# Nanobody swaps against a sigma-54 modulation protein

The target was the sigma-54 modulation protein from Alphaproteobacteria.

Target sequence: MKMTDLRVRVTGRNLDVGETMRTKITEDLNRGIARYSSSRDGDAVVTLSKERHLYIVEILLHLDSKVSLEVKADAAEPHAAFAQALEKIEKRVRRTKRKLTDHHNSEKEKGLAAD

Starting nanobody, numbered sequentially along the chain: EVQLVESGGGLVQAGGSLRLSCAASGSIFSDSLLRWYRQAPGKQRELVASIFTARLTFYVDSVKGRFTISRDNAENTLYLQMNSLKPEDTAVYYCWDLDLSTSNKEYWGQGTQVTVSS

Here is the predicted structure of the unmutated complex.
């Protein structure tokens, strides 16, 4: 895994997560997120569960000392739930990184987040 | 089999502090995703904070800056330091453990009551 610094743990809550799904989650998360890390210390825990008719995916993420986030998404199928969770965490990582850059440059100004 | 026992709840005045503990038996916390949840009467149980490592943590916005989640793997104990308590923090607080090592099983404590009076 040449360029990836994100250590990913994938687990199920009373649900078996197959090796193909673990691999896909790990690859997609690294491709979407690891490039935003300013260090090699990023890690994530991805939890997949099923409640009634919905699959739920939760992602707990640490990219660096200032970026720690958790998102949750659900869908009727597990790959769709993960895709939604990944989209949410990517958007939040970008917004958080923009806010940190804007806040640092503007010195406490509560300006509009970079869009 | 893991058993989780919460302690440290009680009645406290607004602005006060409490420290919740969750002691585990039969599990090694070092490879667990740990959480505190809370549930006010008539409400759904909600996430408060999560921790996997000292730096892999998360807090919901309503408690950020006031609550600190931590763990002591040597003592198999999860903590929640609650400062600047508000009446809306009144709830039963639950410890949650997801064992990532071999079982991938989740465990719940039976809860400890926190009541914040004005």
């Amino acid at each position: 895994m040449k360029m990836t610094d994100l250590r990913v743990r994938v687990t199920g809550r009373n649900l078996d997560v197959g090796e193909t799904m673990r691999t896909k989650i790990t690859e997609d998360l690294n491709r979407g997120i690891a490039r935003y890390s300013s260090s090699r210390d990023g890690d994530a825990v991805v939890t997949l569960s099923k409640e009634r008719h919905l699959y739920i995916v939760e992602i707990l993420l640490h990219l660096d000392s200032k970026v720690s986030l958790e998102v949750k998404a659900d869908a009727a199928e597990p790959h769709a739930a993960f895709a939604q969770a990944l989209e949410k965490i990517e958007k939040r990582v970008r917004r958080t990184k923009r806010k940190l850059t804007d806040h640092h440059n503007s010195e406490k100004e509560k300006g509009l987040a970079a869009d | 089999e893991v058993q989780l026992v919460e302690s440290g709840g009680g009645l406290v005045q607004a602005g006060g502090s409490l420290r919740l503990s969750c002691a585990a038996s039969g599990s090694i916390f070092s490879d667990s995703l740990l959480r505190w949840y809370r549930q006010a009467p008539g409400k759904q149980r909600e996430l408060v904070a999560s921790i996997f490592t000292a730096r892999l943590t998360f807090y919901v916005d309503s408690v950020k800056g006031r609550f600190t989640i931590s763990r002591d793997n040597a003592e198999n104990t999860l903590y929640l330091q609650m400062n600047s308590l508000k009446p809306e923090d009144t709830a039963v607080y639950y410890c949650w453990d997801l064992d990532l090592s071999t079982s991938n099983k989740e465990y719940w404590g039976q809860g400890t009551q926190v009541t914040v009076s004005s």

All structures and binding effects here were computed, and none was measured.

## CDR2 and CDR3 at the interface

Round 1 made two nanobody swaps, p.Phe58Tyr and p.Glu106Asp, which on this prediction would make binding stronger. Tyr58 lay against target Leu69 and Glu70, as Phe had. The shorter Asp106 still touched target Arg13 but lacked Glu's salt bridge to it and hydrogen bond to target Asn14. An unfavorable approach between binder Arg35 and that same arginine disappeared, which may have helped, though binder Trp96 also lost contact with it. Neither swap could be credited alone, and both entered the parent sequence.

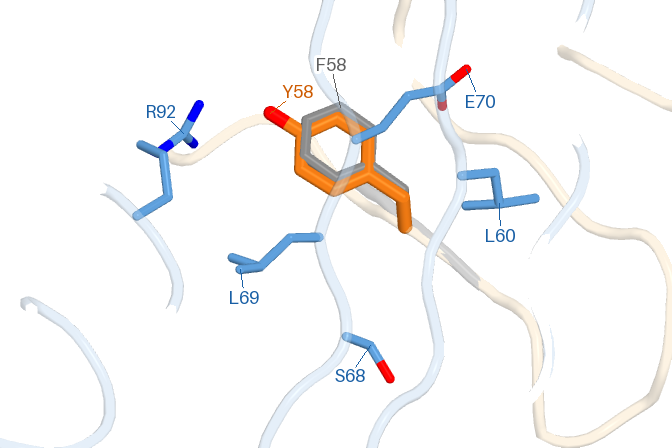
The p.Phe58Tyr site, with the old side chain gray, the new one orange and target residues, including Leu69 and Glu70, blue. Dashes in these pictures mark polar contacts in a single prediction; some don't hold up in repeat predictions, and the text doesn't count them.

Round 2 combined p.Leu56Glu and p.Asn104Leu, and predicted affinity fell sharply. No reliable complex emerged. Leu56 had nestled among target Asp43, Leu60, Leu61 and His62, where an acid would face both greasy side chains and a like charge. Leucine at 104 could not reproduce Asn's hydrogen bond to target Thr11. Either could have been responsible, and both were dropped.

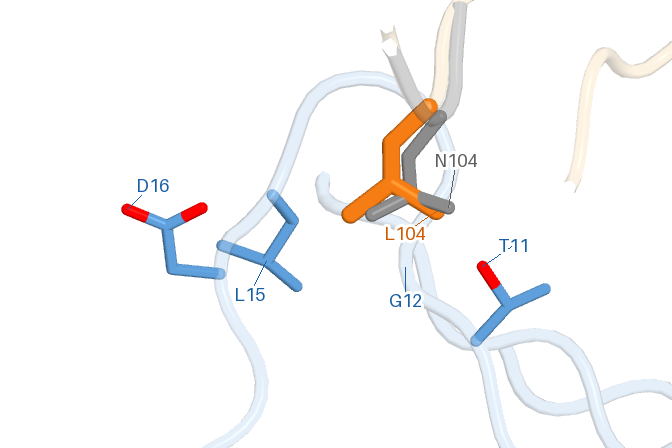
The p.Asn104Leu swap, laid onto the earlier design's pose, near target Thr11 and Gly12.

Adding p.Asp31Ser and p.Asn104Arg in round 3 was expected to make binding much weaker. Ser31 had no lasting contact to replace Asp's salt bridge with target Arg9. Arg104 gave up hydrogen bonds to target Thr11 and Asn14 and approached target Arg22, another positive charge. Binder Ser50 and Arg55 each lost a contact too, and the parent sequence stayed.

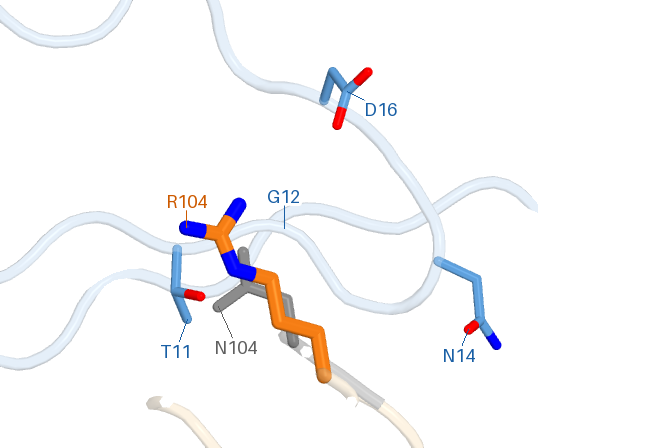
The p.Asn104Arg swap beside target Thr11, Gly12 and Asn14.

## The patches around target Arg13 and Asp43

Round 4 tried p.Asp106Asn alone, which by the calculation would make binding far weaker. Asn still rested against target Arg13, so the contacts showed no obvious loss. Since the two side chains are nearly the same size, I inferred that the negative charge mattered beside that arginine. Asp106 stayed.

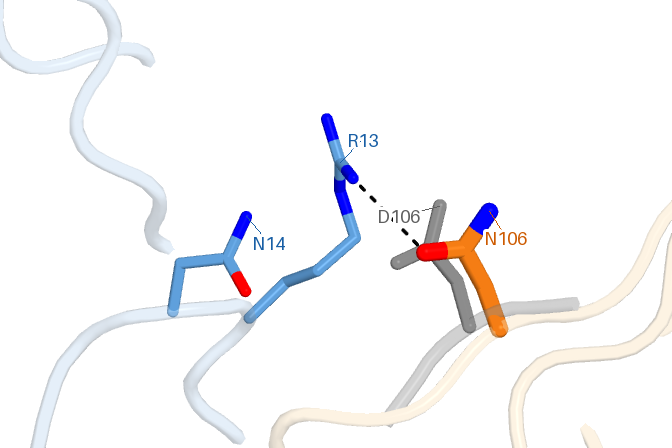
The p.Asp106Asn swap with target Arg13 and Asn14.

In round 5, the p.Arg55Gln variant's predicted affinity decreased. Gln kept the packing and backbone hydrogen bond with target His62, but lost Arg's salt bridge to target Asp43 and its contacts with target Asp41. A long, positive side chain apparently suited this acidic patch better, and Arg55 was retained.

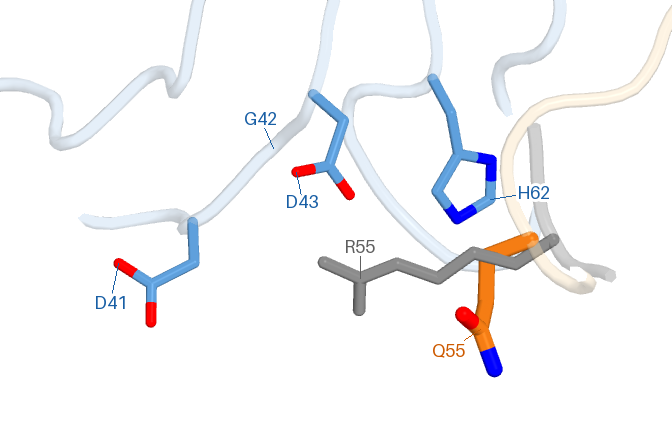
The p.Arg55Gln swap near target Asp41, Asp43 and His62.

Putting p.Asp106Gln into the binder in round 6 was predicted to weaken binding greatly. Where Asp had sat against target Arg13, there was now no dependable pose to inspect. A second neutral amide faring this poorly supported the charge explanation, and the swap was discarded.

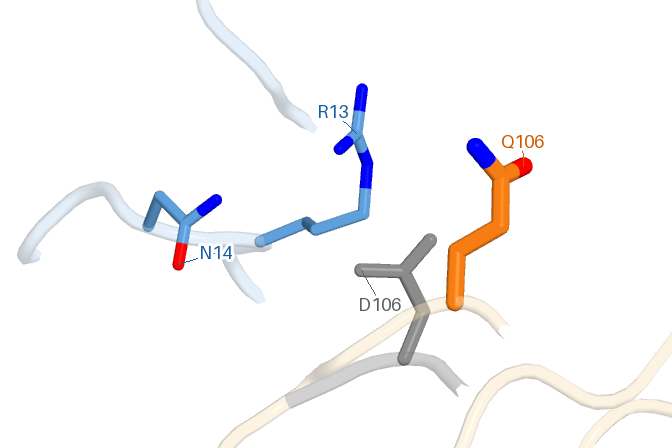
The p.Asp106Gln swap with target Arg13 and Asn14.

Round 7 brought together p.Arg55Lys, p.Tyr58Arg and p.Lys105Asn, which as modelled would make binding much weaker. The binder's placement became uncertain. Lys keeps the charge at 55 but lacks the branched tip arginine uses for multiple hydrogen bonds, while Arg58 removed the ring lying on target Leu69 and Glu70. Lys105 had only grazed target Asn14. The effects could not be separated, and none of the swaps was kept.

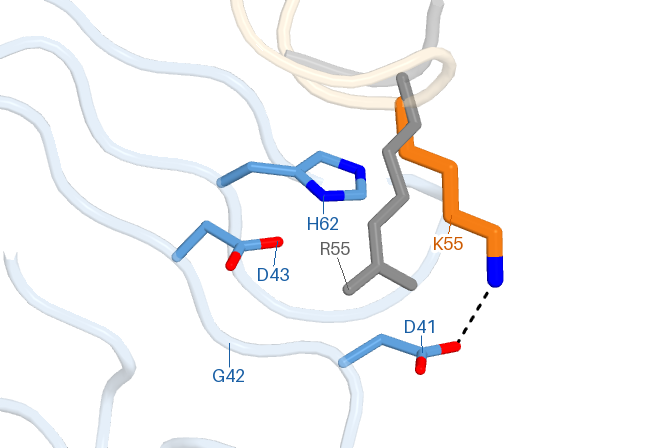
The p.Arg55Lys swap near target Asp41, Asp43 and His62.

Round 8 combined p.Leu56Trp, p.Leu98Arg and p.Asp106Gln, and computed affinity dropped steeply. Again there was no trustworthy pose. Trp may have crowded Leu56's spot by target Leu60 and His62, and Arg98 put a positive charge where Leu had touched target Arg13. However, p.Asp106Gln had been very costly by itself, so this said little about the other two. All three were set aside.

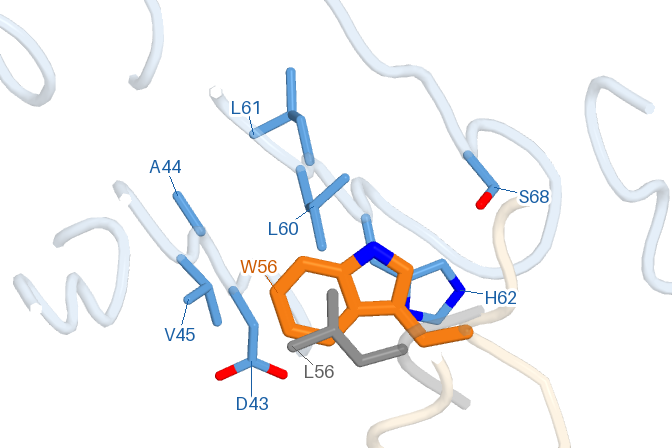
The p.Leu56Trp swap among target Asp43, Val45, Leu60 and His62.

## The target's strands, from Arg9 to Glu70

Adding p.Leu100Met in round 9 was predicted to make binding tighter. Met kept Leu's packing on target Arg9 and Thr11 and also reached target Val45, plausibly because its unbranched side chain is longer and more flexible. It made a backbone hydrogen bond to that Arg9 too, though Leu had done so in the starting design. Met100 joined the parent sequence.

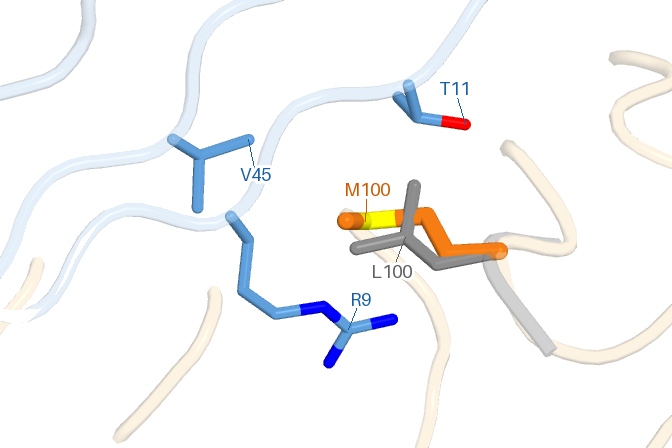
The p.Leu100Met swap with target Arg9, Thr11 and Val45.

Round 10 paired p.Tyr58Gly with p.Asp106Phe, which on this prediction would make binding far weaker. Without a side chain, position 58 merely brushed target Leu60 and Glu70. Phe106 touched target Arg13 and Asn14 but had neither Asp's charge nor the hydrogen bond to Asn14 seen in the current parent sequence. Binder Leu98 and Asn104 each lost a contact as well, and neither swap was kept.

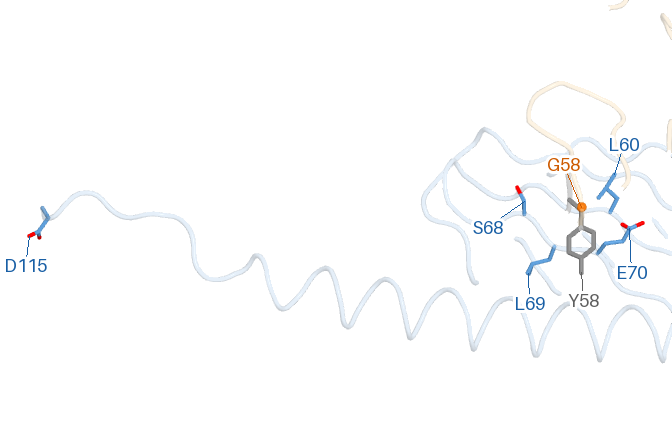
The p.Tyr58Gly swap near target Leu60, Leu69 and Glu70.

In round 11, the p.Arg35Tyr variant's predicted affinity decreased sharply. Arg35 had formed salt bridges with both target Glu58 and Glu70, which a neutral tyrosine cannot do. No convincing complex remained, suggesting that these bridges helped position the binder. Arg35 stayed.

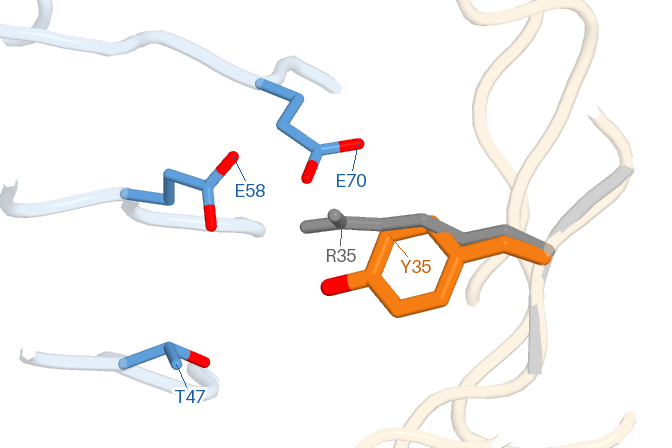
The p.Arg35Tyr swap, laid onto the earlier design's pose, with target Glu58 and Glu70.

Adding p.Tyr58Phe and p.Asp106Gln in round 12 was expected to weaken binding substantially. Phe covered target Leu69 and Glu70 just as Tyr had. Gln106 touched target Arg13 but lost the hydrogen bond to target Asn14. Given round 6, Gln was the likelier cause, leaving the value of Tyr58's hydroxyl unsettled. The parent sequence was unchanged.

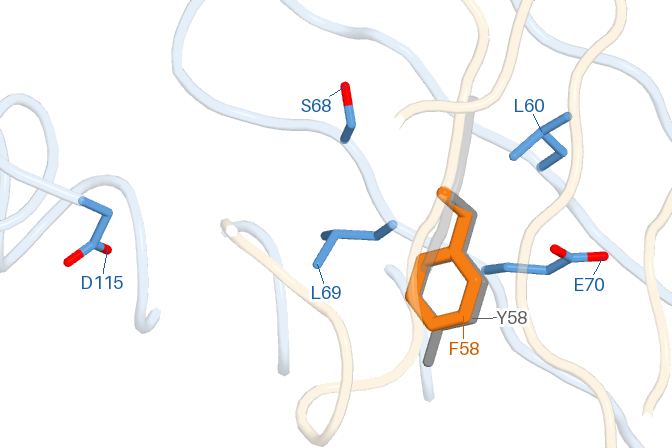
The p.Tyr58Phe swap beside target Leu69 and Glu70.

Round 13 tried p.Ser50Thr with p.Leu98Ile, which by the calculation would make binding much weaker. Thr50 kept the hydrogen bond to target Glu70 but stopped packing on target Leu60, and Ile98 still touched target Arg13. Elsewhere, binder Leu33 gained contact with target Val45, while binder Asn104 lost its bond to target Thr11. These small shifts did not readily explain so large a drop, and both swaps were dropped.

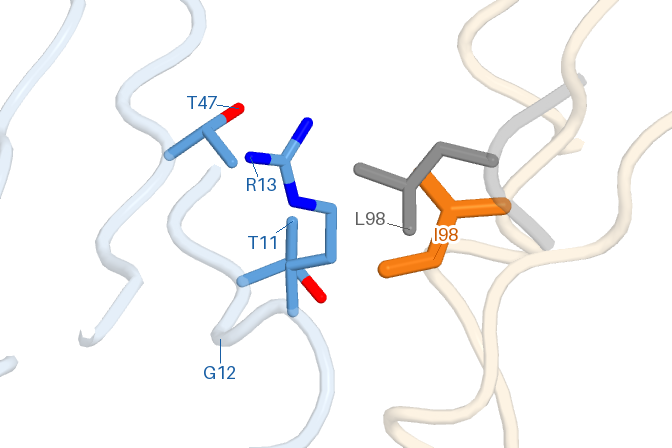
The p.Leu98Ile swap near target Thr11, Arg13 and Thr47.

## CDR1 and the neighboring loops

In round 14, the p.Leu33His variant's computed affinity fell a long way. Leu had only skimmed target Val45, Thr47 and Leu60, whereas His packed against Leu60. Closer contact therefore did not account for the result; perhaps a polar ring was poorly suited to this mostly nonpolar spot. Leu33 stayed.

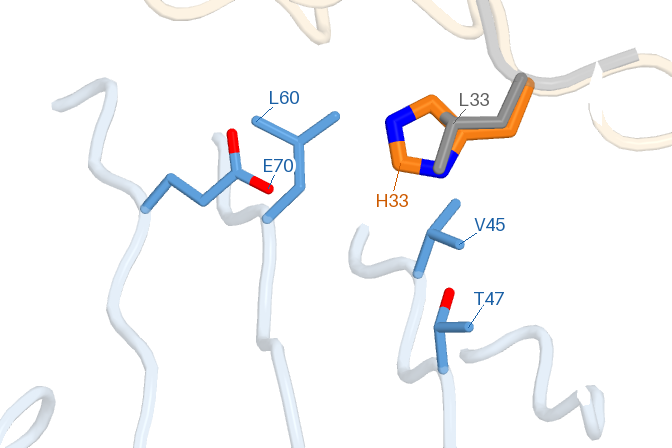
The p.Leu33His swap with target Val45, Thr47 and Leu60.

Introducing p.Tyr58Asn and p.Met100Leu in round 15 was predicted to make binding far weaker. Asn58 still touched target Leu69 and Glu70, though it offers less surface than a ring. Leu100 kept its contacts with target Arg9 and Thr11 but lost target Val45, undoing round 9. Binder Asp106 also lost its hydrogen bond to target Asn14. Neither swap was carried forward.

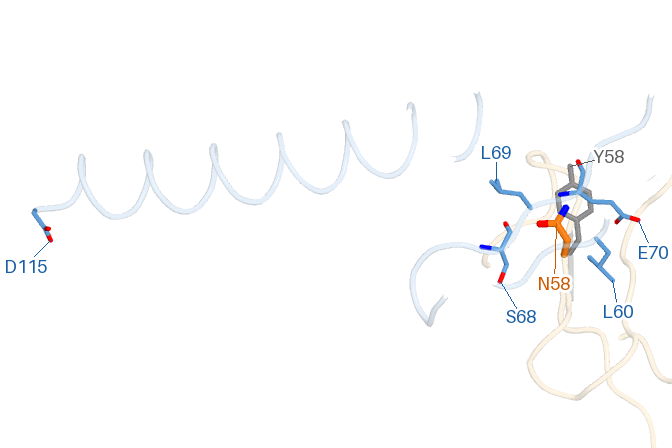
The p.Tyr58Asn swap beside target Leu69 and Glu70.

Round 16 tested p.Arg35Thr, which as modelled would make binding much weaker. Short, neutral threonine could not replace the salt bridges to target Glu58 and Glu70, and no reliable pose was found. Tyrosine's bulk was thus unlikely to be the whole story in round 11. Arg35 was retained.

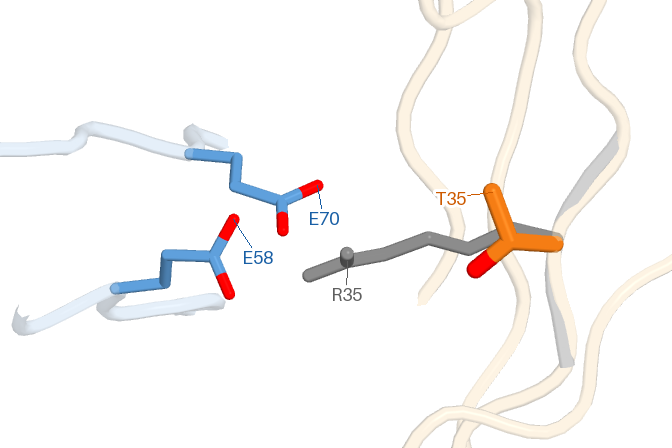
The p.Arg35Thr swap, laid onto the earlier design's pose, with target Glu58 and Glu70.

In round 17, the p.Arg35Phe variant's predicted affinity also decreased steeply, with no credible complex. Phe offered no charge to target Glu58 and Glu70. Small polar, aromatic polar and nonpolar replacements had now fared alike, pointing to the lost salt bridges as the common cause. The parent sequence stood.

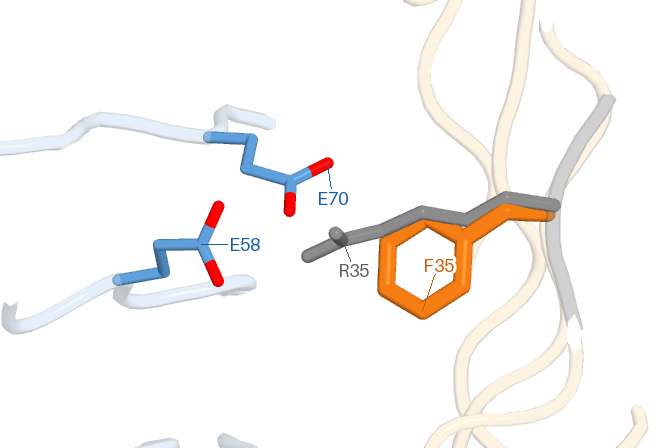
The p.Arg35Phe swap, laid onto the earlier design's pose, with target Glu58 and Glu70.

Adding p.Phe52Tyr, p.Thr57Ile and p.Leu98Tyr in round 18 was expected to make binding tighter. Tyr52 kept Phe's contact with target Val45 and added a hydrogen bond to target Arg9. Ile57, like Thr, hardly met target Leu60 and Ser68. Where Leu98 had touched only target Arg13, Tyr also packed on target Thr11 and Thr47, and hydrogen-bonded to Thr11 and the backbone of Gly12 and Arg13.

Three contacts went in exchange: binder Met100 with target Val45, binder Asn104's bond to target Thr11, and binder Asp106's bond to target Asn14. The tyrosines were plausible sources of the gain, but no swap was tested alone. All three were kept.

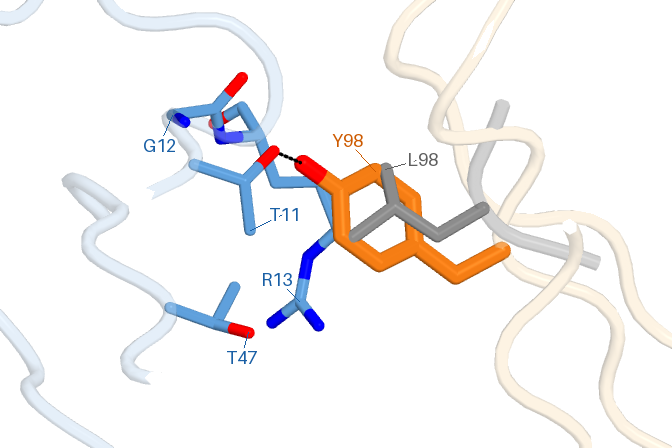
The p.Leu98Tyr swap with target Thr11, Gly12, Arg13 and Thr47.

## What the target wants from a binder

The best design carried p.Phe52Tyr, p.Thr57Ile, p.Phe58Tyr, p.Leu98Tyr, p.Leu100Met and p.Glu106Asp. It was predicted to bind far better than the starting nanobody, with a confidently modelled interface.

Final sequence: EVQLVESGGGLVQAGGSLRLSCAASGSIFSDSLLRWYRQAPGKQRELVASIYTARLIYYVDSVKGRFTISRDNAENTLYLQMNSLKPEDTAVYYCWDYDMSTSNKDYWGQGTQVTVSS

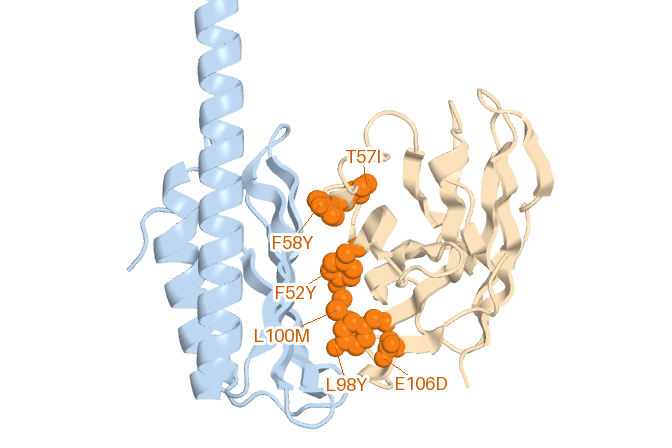
The whole final complex, with the target pale blue, the binder pale orange and side chains that differ from the start as orange spheres.

The predictions favored matching the target's charges. That meant binder Arg35 against target Glu58 and Glu70, binder Arg55 against target Asp43, and binder Asp106 against target Arg13, with which it formed a salt bridge in the final model. Binder Asp31 paired with target Arg9, though it was never changed alone.

Around those pairs, the predictions favored flexible, nonpolar Met100 over the target's Arg9–Thr11 strand and Leu33 near its Val45. With less direct evidence, they also favored Leu56 by target Leu60, a ring at 58, small polar residues at 50 and 104, and tyrosines at 52 and 98 that both packed and hydrogen-bonded.

They argued most clearly against removing the charge at binder positions 35 or 106 and against histidine at 33, and less strongly against neutralizing 55.